A glutamate on a loop just past the end of a helix was the landmark of this site on the bacterial UPF0235 protein azo3464. Around it lay an aspartate, an arginine and a patch of phenylalanines, all facing an antibody Fv. Every structure and outcome here came from a computational model judging predicted interfaces, and nothing was measured.

Target sequence: MADWVREAADGSLTLTLHIQPGARQTGFAGLHGEAMKIRLAAPPVDGKANAALCAFLADFCEVPKSAVTLVSGETSRAKRVRVETKTPGLAGRLRALG

Starting Fv: VH: QVQLVQSGAEVKKPGSSVKVSCKASGGSVSRLRLSWVRQAPGQGLEWMGWIQAKYVVKNYAQKFQGRVIITADESSNTAYMELNSLKSEDTAVYYCAKMRSRRDDDSSGAFIDVLAIWGQGTMVTVSS VL: DIVLTQTPLSLPVSLGDQASISCRSSQSLVDSNGDLFLHWYLQKPGQSPKLLIYKGSNRFSGVPDRFSGSGSGTDFTLKISRVEAEDLGVYFCSQDYHGKPTTFGAGTKLELK

Backbone model:
Amino acid sequence: MADWVREAADGSLTLTLHIQPGARQTGFAGLHGEAMKIRLAAPPVDGKANAALCAFLADFCEVPKSAVTLVSGETSRAKRVRVETKTPGLAGRLRALG
Amino acid sequence: QVQLVQSGAEVKKPGSSVKVSCKASGGSVSRLRLSWVRQAPGQGLEWMGWIQAKYVVKNYAQKFQGRVIITADESSNTAYMELNSLKSEDTAVYYCAKMRSRRDDDSSGAFIDVLAIWGQGTMVTVSS
Amino acid sequence: DIVLTQTPLSLPVSLGDQASISCRSSQSLVDSNGDLFLHWYLQKPGQSPKLLIYKGSNRFSGVPDRFSGSGSGTDFTLKISRVEAEDLGVYFCSQDYHGKPTTFGAGTKLELK
């Protein structure tokens, strides 16, 4: 079973993502292999796409932007993102997406 | 504070469809995480699915896959639940309910998915 | 699906009594972080359900402190320390354990003797 949401002991989450920039609307697009696919309404310029991704996730997770950091894949569509939170239930909220 | 007002009662024939509306006020329908829950007469509560249109996500209960369509219309600030191929066992009160978000509660750090705000319900009767 | 079993199904009381309602889950509702995914709702006659208790023991805004929730694992309890007329109705437990469809208990009707 693919598990794109990994929980750490401190409650932080690591998300395994596949990113498609240049979309009309930013949103989740279901599982893509072992990753969650996200379409981004952002130009395919790494700095802008990465910033848009982190802002989207921060808004969805209802955490400050500073709590969302890109861990790997700065120039790749295959990305890992860390969400620093101790808010209960967020992992389940994310897993319900796919 | 968000309020949810639903459309009026309906009487339907088996095999037909129903589309129940849920108008939001005090917040944007596209930003809300909205669930639909039904309650057959004298029975318990049954979750049907949810939508959060801002993030392009929906989730339907397995029982209703293929029969239920949940949508949101930003211009009217209204969500809809359409149930097709109606049967007599679909007779129920249908509720829309807003899931709680962290920003809806002054409890710092608390974030859970619970049904905090409910519409008044819409009775749908399917008579054979 | 996660099955929630409530007991009793009917609970006759006198005003001023203590009341205790049980909810048992077919699986643990506590995750690896220790977080609880069981909630309580009250449906008064002719009304929509209203959230009372979330995450086992947290009172929702505006809920009087005579309501308390407790429990862990698979066994959960809602207590009312001193029943008032406005407390009459049907109480439902509910779970939203991550990765599982939301389910509800069958309800416990709190009614006057």

H: and L: mark the antibody's heavy and light chains, each numbered sequentially, and unprefixed residues, such as that glutamate, E62, belong to the target. Each mutant was built on and compared with the incumbent, the best design so far.

The first mutant was H:V56S + H:S101M. The valine, in CDR-H2, had rested against Q25 and G27, and the serine, in CDR-H3, had hydrogen-bonded to E62. It scored level with the incumbent and was not kept. H:S56 touched only G27, and H:M101 lay against E62, suggesting some tolerance at both positions.

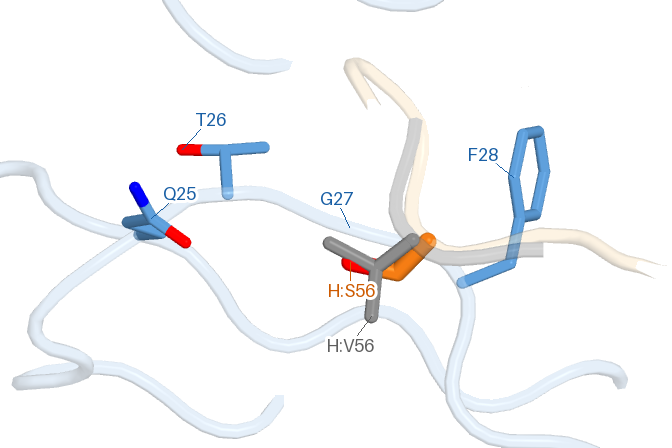
H:V56S beside Q25, G27 and F28, with the old side chain gray, the new one orange and target residues blue. Here and below, any dashes link polar atoms that lie close in one sampled model; the text follows the consensus of the predictions, so the two can differ.

In H:R33V + L:N33Y, the CDR-H1 arginine had sat near the like charge of R93, and the CDR-L1 asparagine had grazed E7. The mutant ranked far worse. Its binding mode could not be predicted reliably, so no new contacts were available to explain why.

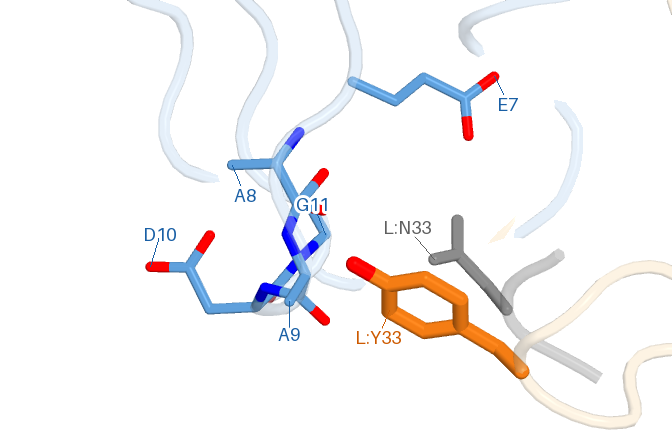
L:N33Y near E7, overlaid on the earlier design's pose.

Next came H:Q52R + H:G109Y + H:F111Y + H:D113N. H:F111 had nestled among E62, T87, L90 and R93, while H:Q52 had brushed F60, H:G109 had brushed T87 and P88, and H:D113 had brushed R93. This design was far inferior by the score and had no dependable placement. Added bulk or positive charge may have hurt, but no substitution could be singled out.

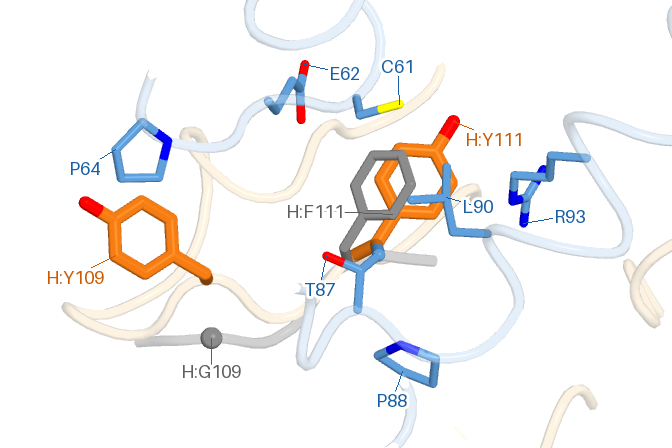
H:F111Y and H:G109Y with E62, T87, P88, L90 and R93.

H:Y55F altered a CDR-H2 tyrosine that had packed against F28, F56, D59 and F60, with a backbone hydrogen bond to F28 and another hydrogen bond to D59. The mutant scored far above the incumbent and replaced it. Phenylalanine preserved the packing and backbone bond, although the bond to D59 vanished, as did the H:K54 salt bridge to D59. Burying a hydroxyl in this largely aromatic pocket probably cost more than its hydrogen bond repaid.

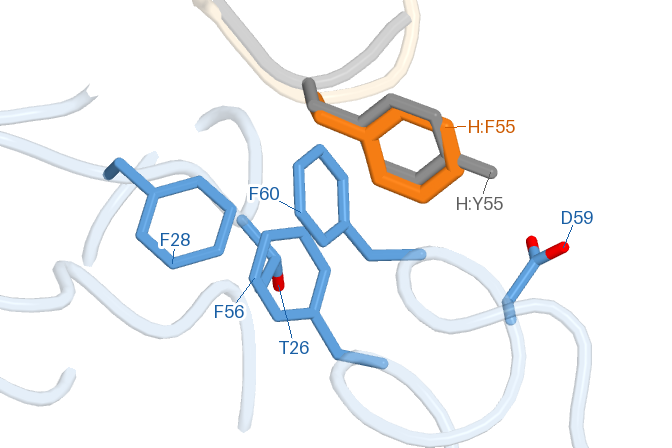
H:Y55F among F28, F56, D59 and F60.

H:R31H + H:F55M + H:A110F + H:F111Y followed. In the new incumbent, H:R31 had formed a salt bridge with D59, H:F55 had filled the aromatic pocket, and H:A110 had touched P88. H:F111 had lain between C61, E62 and the stretch from T87 to R93, its backbone bonded to P88. The mutant was expected to be a much weaker binder. No trustworthy complex emerged, plausibly because both phenylalanine anchors changed together.

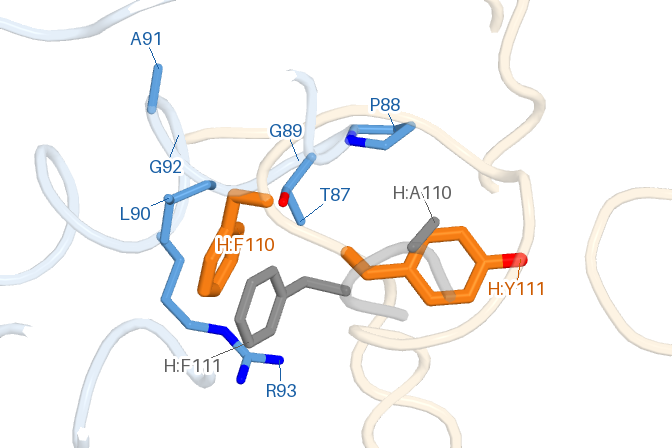
H:F111Y and H:A110F near P88, L90 and R93, overlaid on the earlier pose.

H:K54Y + H:F55L + L:N33R + L:G99R replaced the pocket phenylalanine, a lysine skimming Q25, T26 and D59, an asparagine now without a steady partner, and a glycine skimming G92 and A96. It ranked far worse, with an uncertain placement. Leucine may have filled the pocket poorly, though the other substitutions confounded that reading.

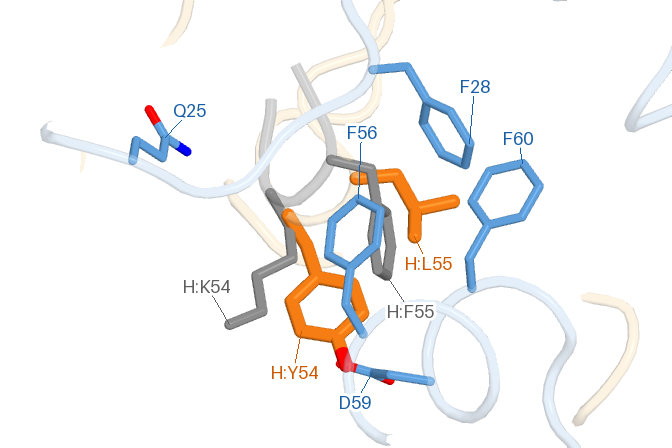
H:F55L and H:K54Y near Q25, F28, D59 and F60, overlaid on the earlier pose.

H:F55Y + H:S101P + H:R102I + H:I112A returned tyrosine to the pocket and rewrote part of CDR-H3. H:R102 had lain against and hydrogen-bonded to both E62 and T87, whereas H:S101 had only grazed E62, and H:I112 had grazed R93. The result scored far below the incumbent and could not be positioned reliably. Undoing H:Y55F likely contributed, and proline may have distorted the loop.

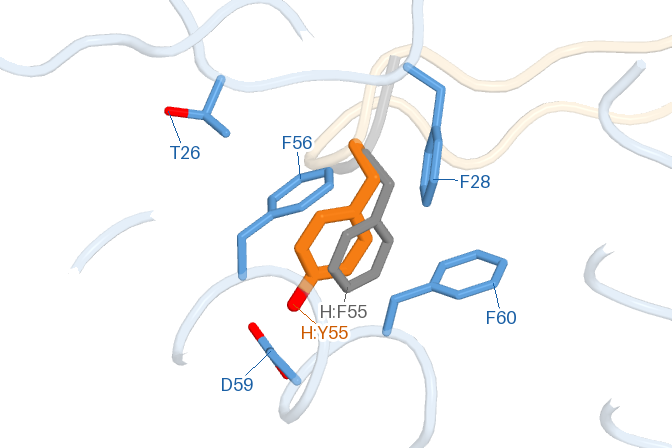
H:F55Y among F28, F56, D59 and F60, overlaid on the earlier pose.

H:S101R + H:R102S swapped the serine grazing E62 with the arginine spanning E62 and T87. By the score, it was far inferior. H:R101 formed a salt bridge with E62 and H:K54 regained its bridge to D59, but H:S102 held nothing steadily. The arginine's exact position apparently mattered more than the loop's net charge.

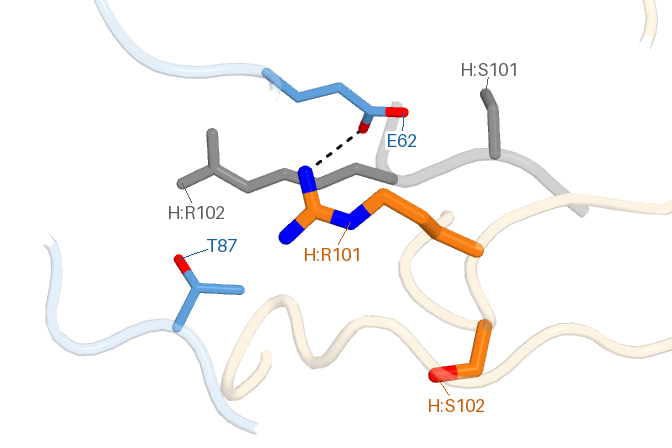
H:R102S and H:S101R near E62 and T87, with the old binder overlaid on the new pose.

In H:R31A + H:V57L + H:G109P + L:N33Y, the arginine had paired with D59, the valine had touched F28 and L97, the glycine had brushed T87, and the asparagine had been free. The mutant ranked worse. H:A31 lost the salt bridge and H:P109 still brushed T87, while H:L57 also reached F60 and L:Y33 met E7 and P88. The added contacts brought no net benefit, and the cause remained unclear.

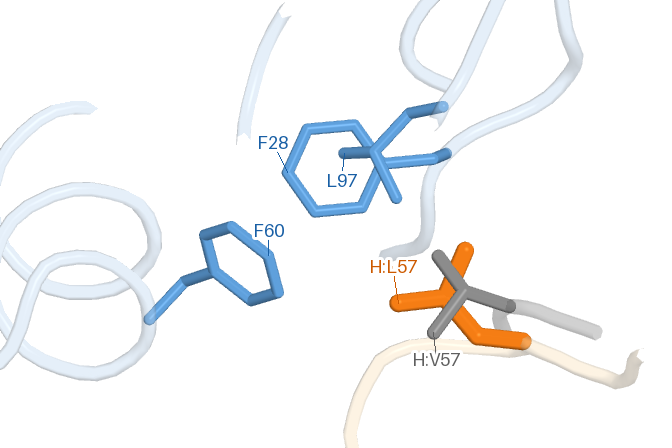
H:V57L beside F28, F60 and L97.

H:R31K + H:V57A changed that same D59 partner and the valine against F28 and L97. The mutant was predicted to be a stronger binder and became the incumbent. H:K31 had no steady partner, and H:A57 only skimmed F28, F60 and L97. Elsewhere, H:K54 paired with D59, H:R103 paired with E62 and L:D31 met P88, while H:R102 and H:F111 lost backbone bonds. A smaller residue at H:57 perhaps let the antibody settle differently, but neither substitution was tested alone.

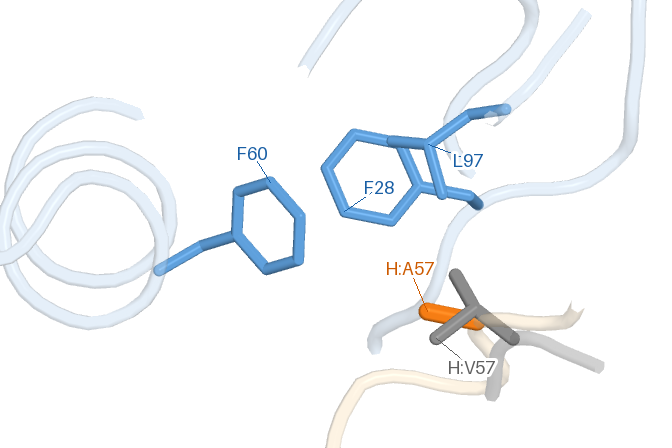
H:V57A beside F28, F60 and L97.

H:R33S + H:S101H + H:R102N + L:D31M replaced the arginine near R93, the serine now bonded to E62, the arginine holding T87 and the aspartate against P88. It scored below the incumbent. H:S33 lacked steady contact and L:M31 stayed on P88, but H:H101 and H:N102 merely grazed the target. Losing the hydrogen bonds to E62 and T87 may have outweighed any relief of repulsion near R93.

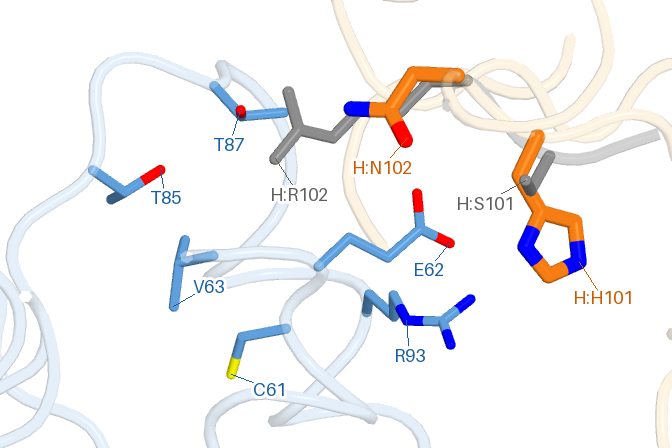
H:R102N and H:S101H near E62, T85, T87 and R93.

L:N33Y then appeared alone, at an asparagine that now rested on P88. It was inferior by the score. Tyrosine also rested on P88, and H:A110 and H:F111 regained contact there, but L:D31 and L:H98 lost theirs, and the H:R103 salt bridge to E62 broke. The larger ring seemed to displace its neighbors.

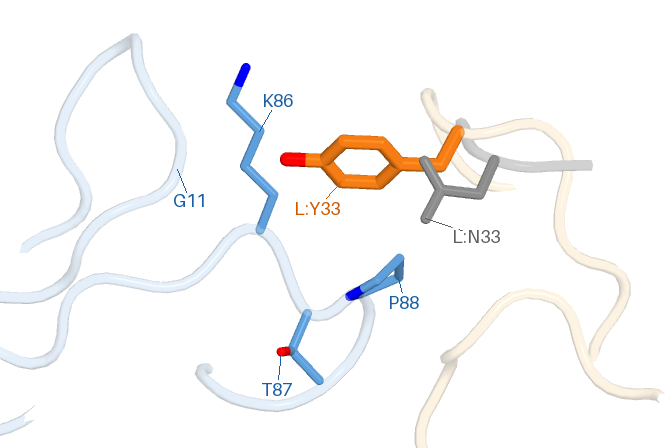
L:N33Y near K86, T87 and P88.

H:A53S + L:N33Y combined that substitution at P88 with one at an alanine whose backbone had bonded to Q25. The pair ranked worse. Serine kept the backbone bond, while tyrosine again sat on P88 and L:D31 lost contact. The serine evidently could not offset the tyrosine.

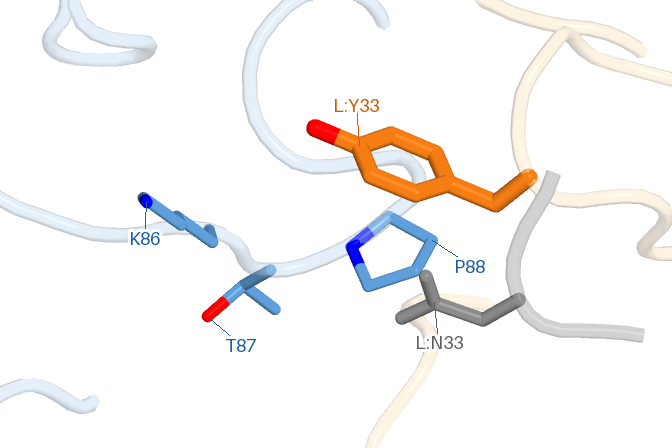
L:N33Y beside P88, T87 and K86.

In H:S101L + L:S32T, the heavy-chain serine had bonded to E62 and the light-chain serine had skimmed P88. The score was essentially unchanged, and the incumbent stayed. Threonine still skimmed P88, leucine found no steady partner, and H:R102 lost its bond to T87. As with methionine earlier, the H:S101 hydrogen bond looked dispensable.

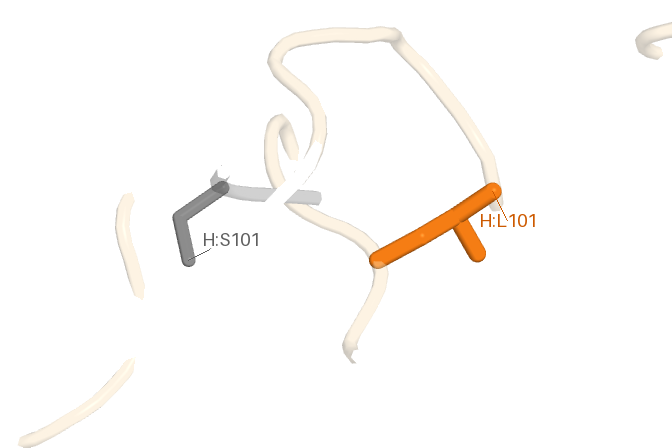
H:S101L, with the old binder overlaid on the new pose and no target residue close enough to draw.

H:K31R + H:R33A + H:A116G + L:H98Q changed an unengaged lysine, the arginine near R93, an unengaged alanine and a CDR-L3 histidine lying on P88 and G89. The mutant scored above the incumbent and succeeded it. H:R31 paired with D59, H:A33 grazed R93, L:Q98 hydrogen-bonded to R95, and H:G116 stayed unengaged. H:W50 and H:M99 now packed against R93, although the salt bridges from H:K54 to D59 and H:R103 to E62 were lost. Removing a bulky like charge plausibly made room for R93, but credit could not be divided, and the other mutants replacing H:R33 had fared worse.

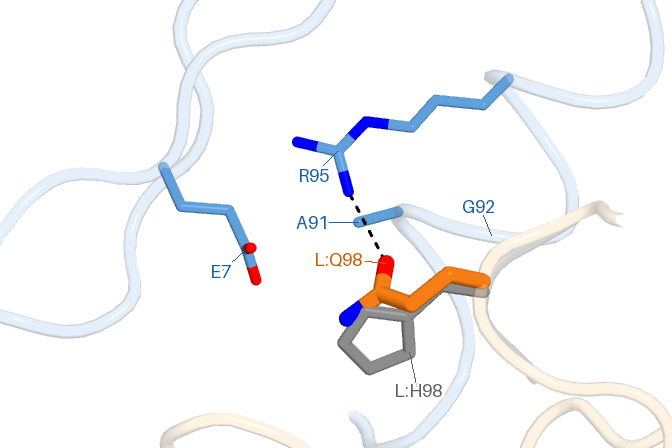
L:H98Q near G92 and R95, with the old binder overlaid on the new pose.

This design was the best overall and was expected to be a far stronger binder than the start. With H:R31 restored, it carried H:R33A + H:Y55F + H:V57A + H:A116G + L:H98Q.

Final Fv: VH: QVQLVQSGAEVKKPGSSVKVSCKASGGSVSRLALSWVRQAPGQGLEWMGWIQAKFVAKNYAQKFQGRVIITADESSNTAYMELNSLKSEDTAVYYCAKMRSRRDDDSSGAFIDVLGIWGQGTMVTVSS VL: DIVLTQTPLSLPVSLGDQASISCRSSQSLVDSNGDLFLHWYLQKPGQSPKLLIYKGSNRFSGVPDRFSGSGSGTDFTLKISRVEAEDLGVYFCSQDYQGKPTTFGAGTKLELK

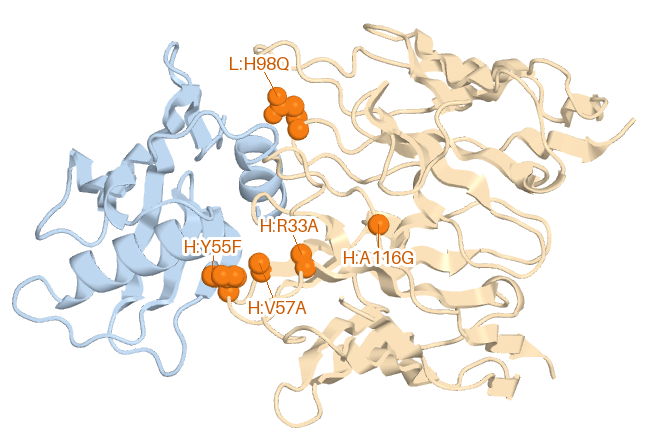
The final complex, with the target pale blue, the binder pale orange and side chains that differ from the start as orange spheres.

Most clearly, the predictions favored phenylalanine over tyrosine at H:55, in the pocket lined by F28, F56 and F60. A second phenylalanine, H:F111, lay between E62 and L90, and the arginine at H:102 spanned E62, T85 and T87. In the final model, D59 paired with arginines at H:31 and H:103, while R93 met the aspartate at H:113 and the nonpolar H:W50 and H:M99. Small residues at H:33 and H:57 and glutamine at L:98 were favored only in combinations, and H:101 tolerated methionine or leucine. The predictions argued against tyrosine at L:33 and, less directly, against replacing H:R102 or either phenylalanine, even where a mutant gained contacts elsewhere.